A phenylalanine sits on a loop of our target, a bacterial pirin family protein, and both helices of a 73-residue minibinder lean against its ring. Every structure and binding effect discussed here is computed, so take each as a plausible estimate that no experiment has checked.

The target: MLKLRKSEERGYFDHGWLKARHSFSFAGYFDRHHMAFRNLRVINEDIVDGGSGFDTHPHRDMEILTYIVSGALQHKDSMGNGAVIHPGEVQYMSAGTGVLHSEFNPGKDPCHLLQIWIMPRSSGEPPAYDQRRFNVGPMTRIAAPDDDPARGEAIGIRADTSLYAGKVPTGTSQQIPLKHGYGWLQLVKGRIEVTGDSGTVSMSAGDGLAISEEKAVTLRVSGDEAAEALFFDLP

The starting binder: ERRRRRSEDDDDEFDRLLQQYLAVKRKLAAESGRPNNSSSHHHHHKSSSAFYAAMFIAADLLNQLDLLLQLEE

Computed backbone of the complex, before any changes:
């Protein structure tokens, strides 16, 4: 089953310096039919003005990944980490028993990012942090279960989820296998068609796709520009 | 892995959590409606600590509501 989550149906929040889209219920946005999908709890697509950001705030329990589309974001946390994250870098924070952090756009240009929350496999773990640089191809594994012996360069996370980033050239296709038959595809840029056993769905930038009971899907880039997307292989 | 059956106590808990969430949502709307005290001399924009506390509380309540919605009738 392929179920489209239209970009324009996402929760929208405009706080001047922050423009945010919520694929699932978050903060002041509540829709009981869009609380989560499998262990995927949050996909927030944010535009943060230069010189602006989120002052120190707490997190607990969640596996948190940050993917930068353009611009830069500075991170500081209660574990003593501090870094600026650029396109091609992925930040991971396992909040565990609790962590405080701030996020800030240190530049003058807007920062375009996706922030992702995944439910961990268990609670009560101490906080953890990782940040890695990737050369993003058509399907690059950027996160994987921390107990996966085949994860390679992917960030190890405390959930049975793999995350891929993809930059897929126009006029090409990419097959996406699903280990458990469940996935989420988040389209950031471009226009694609996704085909599974249950049919074909067209997607535009900002659209999401919930994938259920499919062994694999095929993404075909149908627009004149390369597509950029995040692929979640879910339990 | 196994979903337990939803009880009458779970329905009461959902209603209680929903009312708490709605109260926090009103706080978030009130904090968002206030003018930001931005200065032309500063490049940093800060929301009040009350706003971030409300965001965290709302996020936690939504996680709890989601868990209850997953239960079988």
């Amino acid at each position: 089953m392929l179920k489209l989550r239209k970009s324009e149906e996402r929760g929208y929040f405009d706080h001047g310096w922050l423009k945010a889209r919520h694929s699932f219920s978050f903060a002041g946005y509540f829709d009981r039919h869009h609380m989560a999908f499998r262990n995927l709890r949050v996909i927030n697509e944010d535009i943060v003005d230069g010189g602006s950001g989120f002052d120190t705030h707490p997190h607990r329990d969640m596996e948190i990944l940050t993917y930068i589309v353009s611009g830069a974001l500075q991170h500081k946390d209660s574990m003593g980490n501090g870094a600026v994250i650029h396109p091609g870098e992925v930040q991971y924070m396992s909040a565990g028993t609790g962590v405080l952090h701030s996020e800030f756009n240190p530049g003058k240009d807007p920062c375009h990012l996706l922030q992702i929350w995944i439910m961990p496999r268990s609670s009560g773990e101490p906080p953890a942090y990782d940040q890695r640089r990737f050369n993003v191809g058509p399907m690059t594994r950027i996160a994987a279960p921390d107990d996966d012996p085949a994860r390679g360069e992917a960030i190890g996370i405390r959930a049975d989820t793999s995350l891929y980033a993809g930059k897929v050239p126009t006029g090409t296709s990419q097959q996406i296998p699903l280990k458990h038959g469940y996935g989420w595809l988040q389209l950031v840029k471009g226009r694609i068609e996704v085909t599974g056993d249950s049919g074909t769905v067209s997607m535009s930038a900002g659209d999401g796709l919930a994938i259920s009971e499919e062994k694999a899907v095929t993404l075909r880039v149908s627009g004149d520009e390369a597509a950029e997307a995040l692929f979640f292989d879910l339990p | 892995e196994r979903r337990r059956r939803r009880s009458e106590d779970d329905d009461d808990e959902f209603d209680r959590l929903l009312q708490q969430y709605l109260a926090v949502k009103r706080k978030l709307a009130a904090e968002s409606g206030r003018p930001n005290n931005s200065s032309s001399h500063h490049h940093h924009h800060k929301s009040s600590s009350a706003f971030y506390a409300a965001m965290f509380i709302a996020a936690d309540l939504l996680n709890q509501l989601d868990l209850l919605l997953q239960l079988e009738e």

That ring is target Phe30, met by binder Leu18 and Tyr21 from helix 1 and Leu62 from helix 2. All changes are in the binder, and each variant is compared with its parent, the best design so far.

Phe56Glu would impair recognition of the target: true? Not true; recognition is predicted to improve. On helix 2, Phe56 lies against target Pro58, His59 and Arg60, whereas glutamate only grazes Pro58. Meanwhile, binder Tyr21 gains hydrogen bonds to the backbone of target Gly28 and Tyr29. Perhaps removing a bulky ring from a largely polar patch lets the binder settle better. This variant becomes the parent.

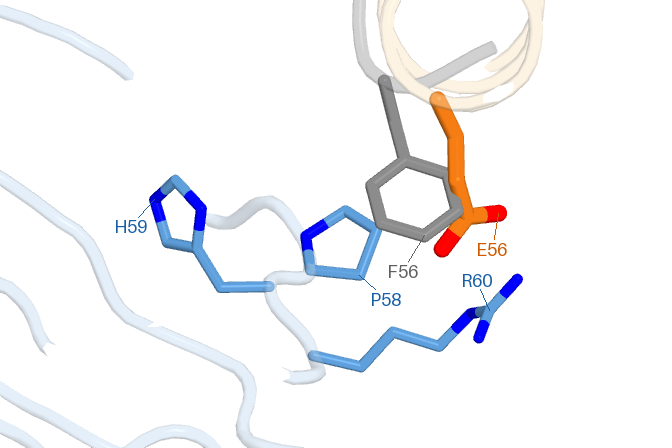
Phe56Glu, with the old side chain gray, the new one orange, and target Pro58, His59 and Arg60 blue. Here and below, any dashes link polar atoms that lie close in one sampled model; the discussion ignores those that don't recur across predictions.

What does Ala59Ile do to binding? Neutral, by prediction. Alanine on helix 2 has no lasting contact, while isoleucine reaches target Phe26 and Trp117. The added hydrophobic packing brings no clear gain, so the parent stays.

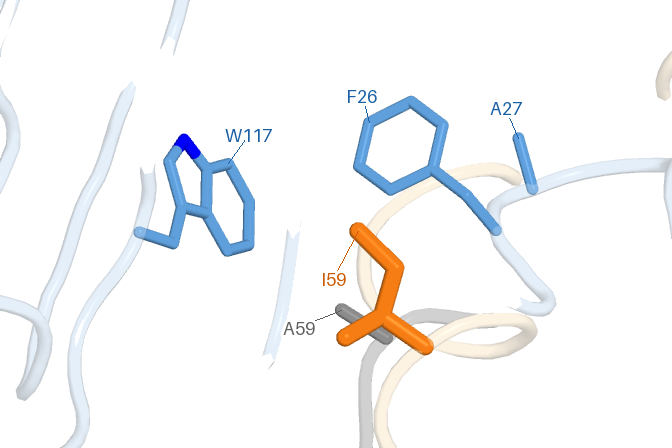
Ala59Ile beside target Phe26, Ala27 and Trp117.

Your call on Lys25Gln, Ser32Asn and Glu56Val together: keep, cut or indifferent? Cut; predicted binding is far worse. In the parent, helix 1 sets Lys25 against target Gly28 and Ser32 near target His15, while Glu56 brushes target Pro58. The variant cannot be placed reliably on the target, and no single change can be blamed.

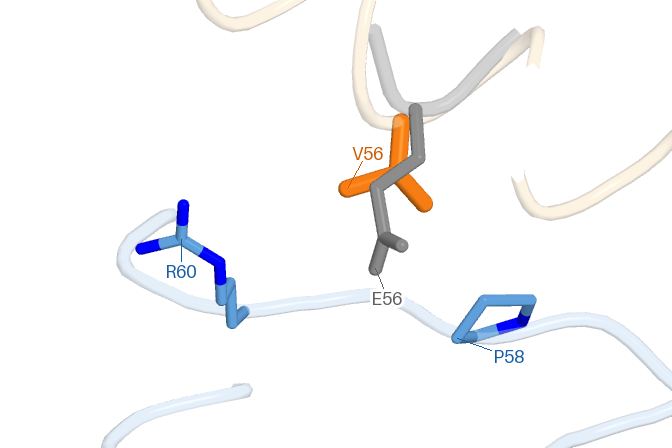
Glu56Val, overlaid on the parent's pose, near target Pro58 and Arg60.

Would a variant with Leu18Phe, Leu65Gln and Leu69Phe lose its grip? Yes, its modelled grip loosens greatly. Across both helices, these leucines face target Phe30, Arg32 and Met35, Leu65 only lightly. Larger rings and a polar amide may spoil that fit, but no dependable arrangement emerges to show how.

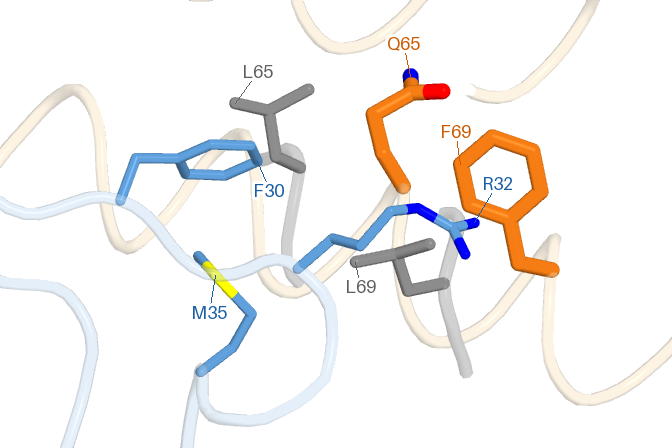
Leu69Phe and Leu65Gln with target Phe30, Arg32 and Met35.

His45Met would weaken recognition: is that so? No, recognition is expected to hold steady. Either side chain on this binder loop rests against target Trp17, suggesting that the contact does not require histidine's ring.

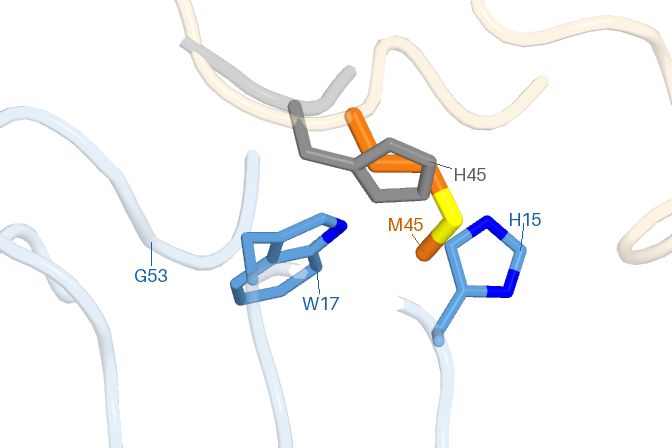
His45Met near target His15, Trp17 and Gly53.

What is the effect of Lys46Tyr? Neutral, as computed. The loop lysine lies against target Asp55, while tyrosine merely skims target Gly53. The lysine's contact seems to contribute little.

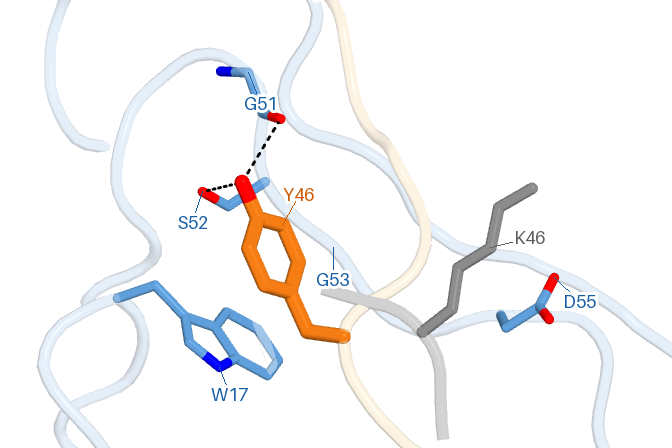
Lys46Tyr with target Trp17, Gly53 and Asp55.

Keep, cut or indifferent for Lys46Arg? Indifferent; predicted binding is flat. Arginine preserves the positive charge but leaves target Asp55 and finds no stable partner, another sign that this contact is dispensable.

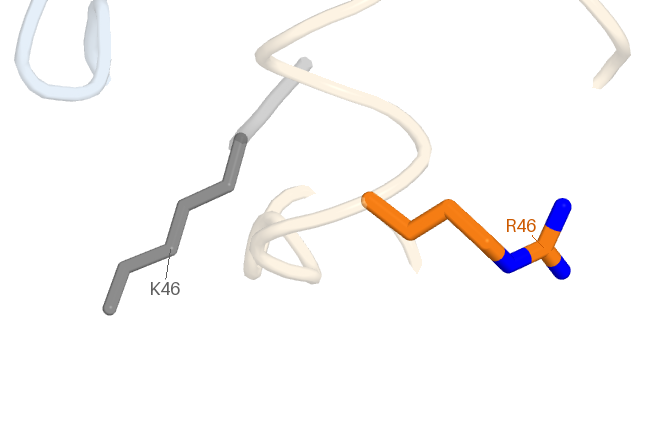
Lys46Arg, with the parent overlaid on the new pose and no target residue close enough to draw.

If we make Ser32Asp, Ala59Ile and Asn63Asp together, does the grip loosen? No, it is predicted to tighten. Where Ser32 hardly reaches target His15, aspartate presses against it and forms a hydrogen bond. Ile59 again meets target Phe26 and Trp117. On helix 2, Asp63 turns a hydrogen bond with target Arg41 into a salt bridge, pairing opposite charges. Elsewhere, binder Lys46 leaves target Asp55, and binder Asp60 loses its salt bridge to target Arg60.

Since Ala59Ile alone is neutral, one or both new aspartates probably contribute, though their shares cannot be separated. All three changes pass into the new parent.

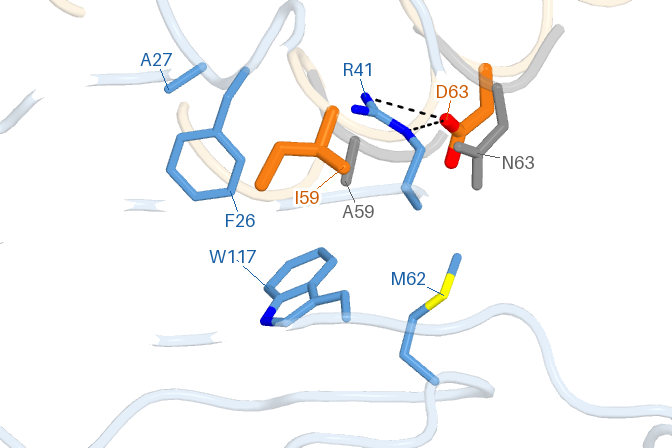
Ala59Ile and Asn63Asp with target Phe26, Arg41 and Trp117.

Leu18Val, His45Val and Leu62Asn would impair recognition: true? True, and severely so in the prediction. The shorter Val18 loses target Phe30, and Val45 only grazes target Trp17 and Ser52. Leu62 nestles among target Ser25, Phe26, Phe30 and Met35; asparagine gives up Met35 and hydrogen-bonds to the backbone of target Phe26 and Ala27 as the binder shifts. The new polar bonds apparently cannot repay the combined loss of packing.

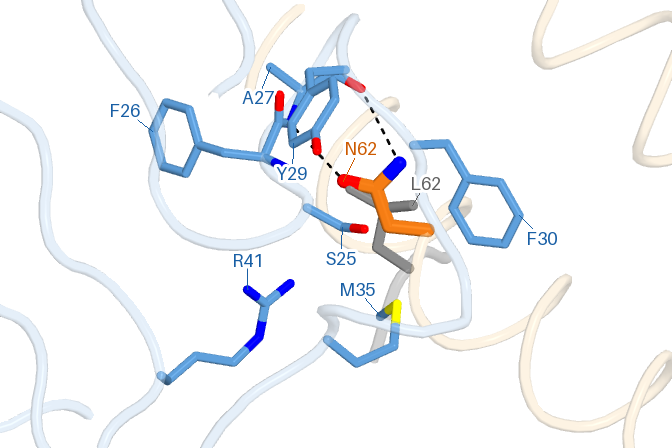
Leu62Asn among target Ser25, Phe26, Ala27, Phe30 and Met35.

A verdict on the effect of Glu13Leu? Neutral is the prediction. Neither side chain at this helix 1 position holds a contact with the target, which probably explains why losing the charge matters little.

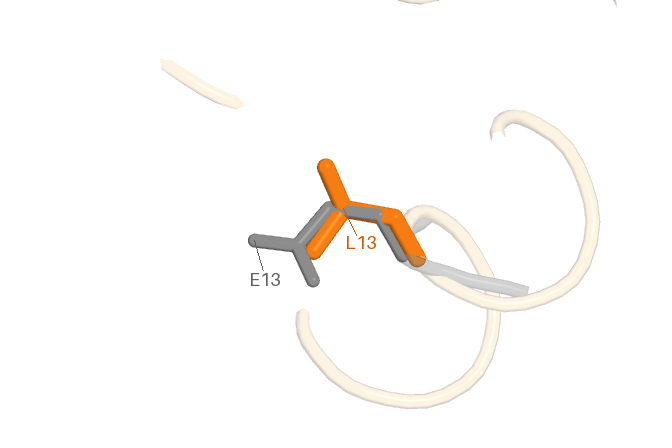
Glu13Leu, with no target residue near enough to show.

What is your call on Ala58Tyr, Ile59Leu and Leu62Ile: keep, cut or indifferent? Cut; computed binding worsens sharply. In the parent, this stretch of helix 2 puts little Ala58 against target Ala27, with Ile59 and Leu62 sharing target Phe26. A large tyrosine and altered branching could disrupt a close fit, but the variant's placement is too uncertain to tell.

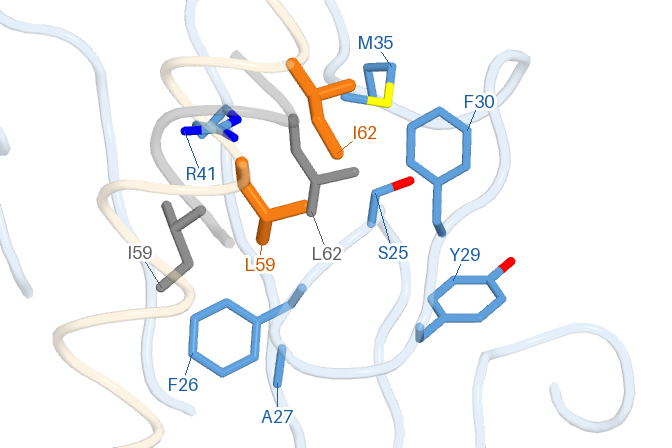
Leu62Ile and Ile59Leu with target Phe26, Ala27, Phe30 and Met35.

Would Glu56Ser cost the binder its grip? No, the expected grip stays about the same. Glutamate lightly touches target Pro58 and Arg60, and serine just Pro58. This suggests that the earlier gain comes from removing phenylalanine more than from adding a negative charge. Glu56 stays.

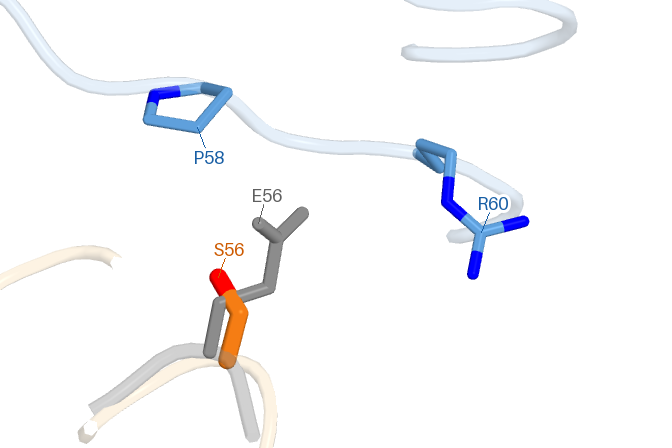
Glu56Ser beside target Pro58 and Arg60.

Lys25Arg, Leu62Ile and Leu69Met would harm recognition: true or false? True; predicted recognition falls a long way. Arg25 still meets target Gly28, and Ile62 keeps leucine's partners. Met69 retains target Arg32 but trades target Met35 for Phe30, while binder Tyr52 loses its hydrogen bond to the backbone of target Asp55. These modest differences do not explain so large a drop. Isoleucine's branch near the backbone may fit poorly, but that change is not isolated.

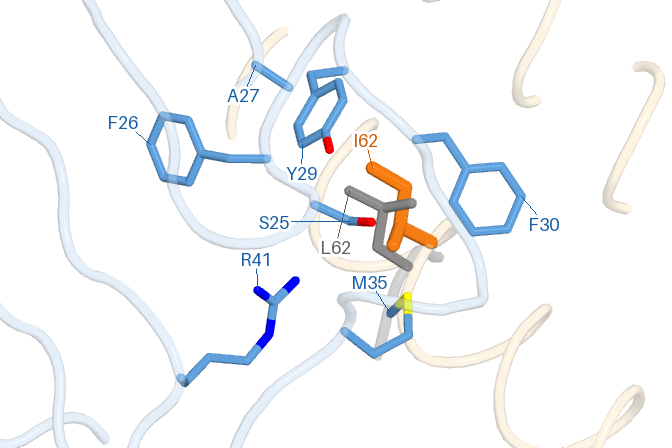
Leu62Ile amid target Ser25, Phe26, Phe30 and Met35.

How would you sum up Tyr21Trp, Asn36Gln and Ser48Met? Neutral, in modelled binding. Tyr21 hydrogen-bonds to the backbone of target Ala27, Gly28 and Tyr29; tryptophan keeps the Ala27 bond and lies along target Gly28, Tyr29 and Phe30. In the binder loop, Met48 newly reaches target Asp55, while position 36 remains unengaged. Added packing may offset the lost bonds, and the parent stands.

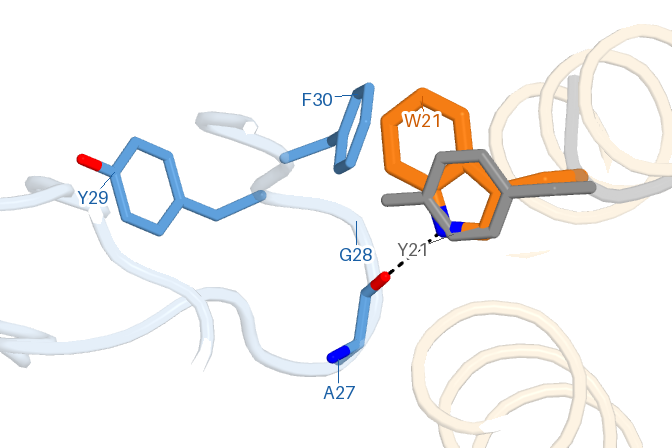
Tyr21Trp with target Ala27, Gly28, Tyr29 and Phe30.

And Tyr52Phe: keep, cut or indifferent? Indifferent; binding is predicted to stay level. Without its hydroxyl, this helix 2 residue loses the hydrogen bond to target Asp55's backbone, but it still rests on target Asp55 and His57 and adds Phe54. The binder loop also gains contacts, which may compensate.

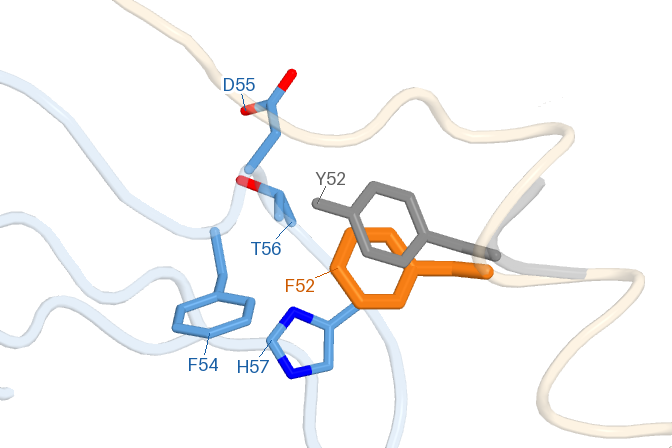
Tyr52Phe beside target Phe54, Asp55, Thr56 and His57.

With Tyr21Trp, Tyr52Leu and Asp66Leu, would the grip slip? No, the computed grip hardly changes. Trp21 again exchanges some backbone bonds for packing. Leu52 loses tyrosine's hydrogen bond but stays against target Asp55 and His57, and Leu66 on helix 2 meets target Met35 as aspartate does. These positions seem tolerant when their packing survives.

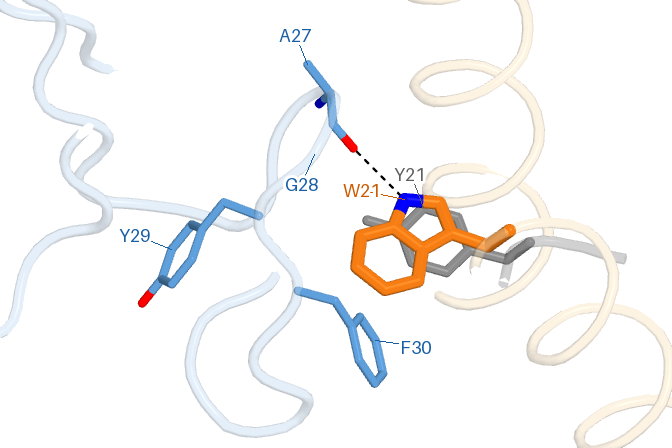
Tyr21Trp alongside target Ala27 through Phe30.

Tyr21Phe, Leu62Gln and Asp63Asn would impair recognition: agreed? Yes, predicted recognition is far poorer. Phe21 lacks the hydroxyl that tyrosine offers the target's backbone, Gln62 brings a polar amide to the position facing target Phe26 and Phe30, and Asn63 cannot form a salt bridge with target Arg41. Any of these could matter, and no trustworthy bound structure emerges to distinguish them.

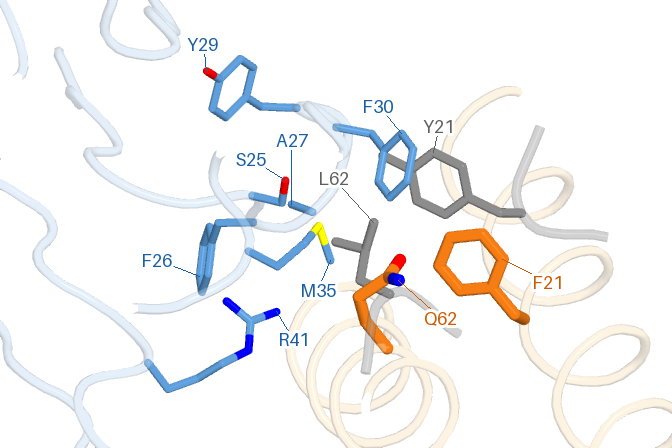
Leu62Gln and Tyr21Phe with target Phe26, Ala27, Tyr29, Phe30 and Met35.

The best design overall carries Ser32Asp, Phe56Glu, Ala59Ile and Asn63Asp. Its interface is modelled with confidence, and it is predicted to bind far better than the start.

Its sequence: ERRRRRSEDDDDEFDRLLQQYLAVKRKLAAEDGRPNNSSSHHHHHKSSSAFYAAMEIAIDLLDQLDLLLQLEE

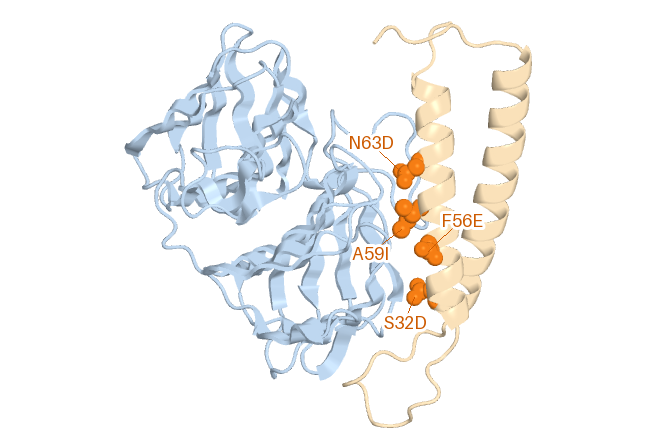
The final complex, with the target pale blue, the binder pale orange and side chains that differ from the start as orange spheres.

So what does this target want? The predictions favor hydrophobic packing around target Phe26, Phe30 and Met35, supplied by binder Leu18, Ile59, Leu62 and Leu69, with small Ala58 against target Ala27. Leucine at 62 looks especially worth preserving: every variant replacing it fares far worse, although each carries other changes too. Binder position 21 suits an aromatic side chain that can donate a hydrogen bond to the target's backbone, either tyrosine or tryptophan.

Around that core, the predictions favor binder Asp32 facing target His15 and binder Asp63 facing target Arg41, in combination with Ile59. Position 56 does better with glutamate or serine than with phenylalanine, while binder positions 13, 45, 46 and 52 tolerate the changes tried without benefiting. The things to avoid, as predicted, are a bulky ring at 56 and combined changes that reshape the hydrophobic core or make it polar.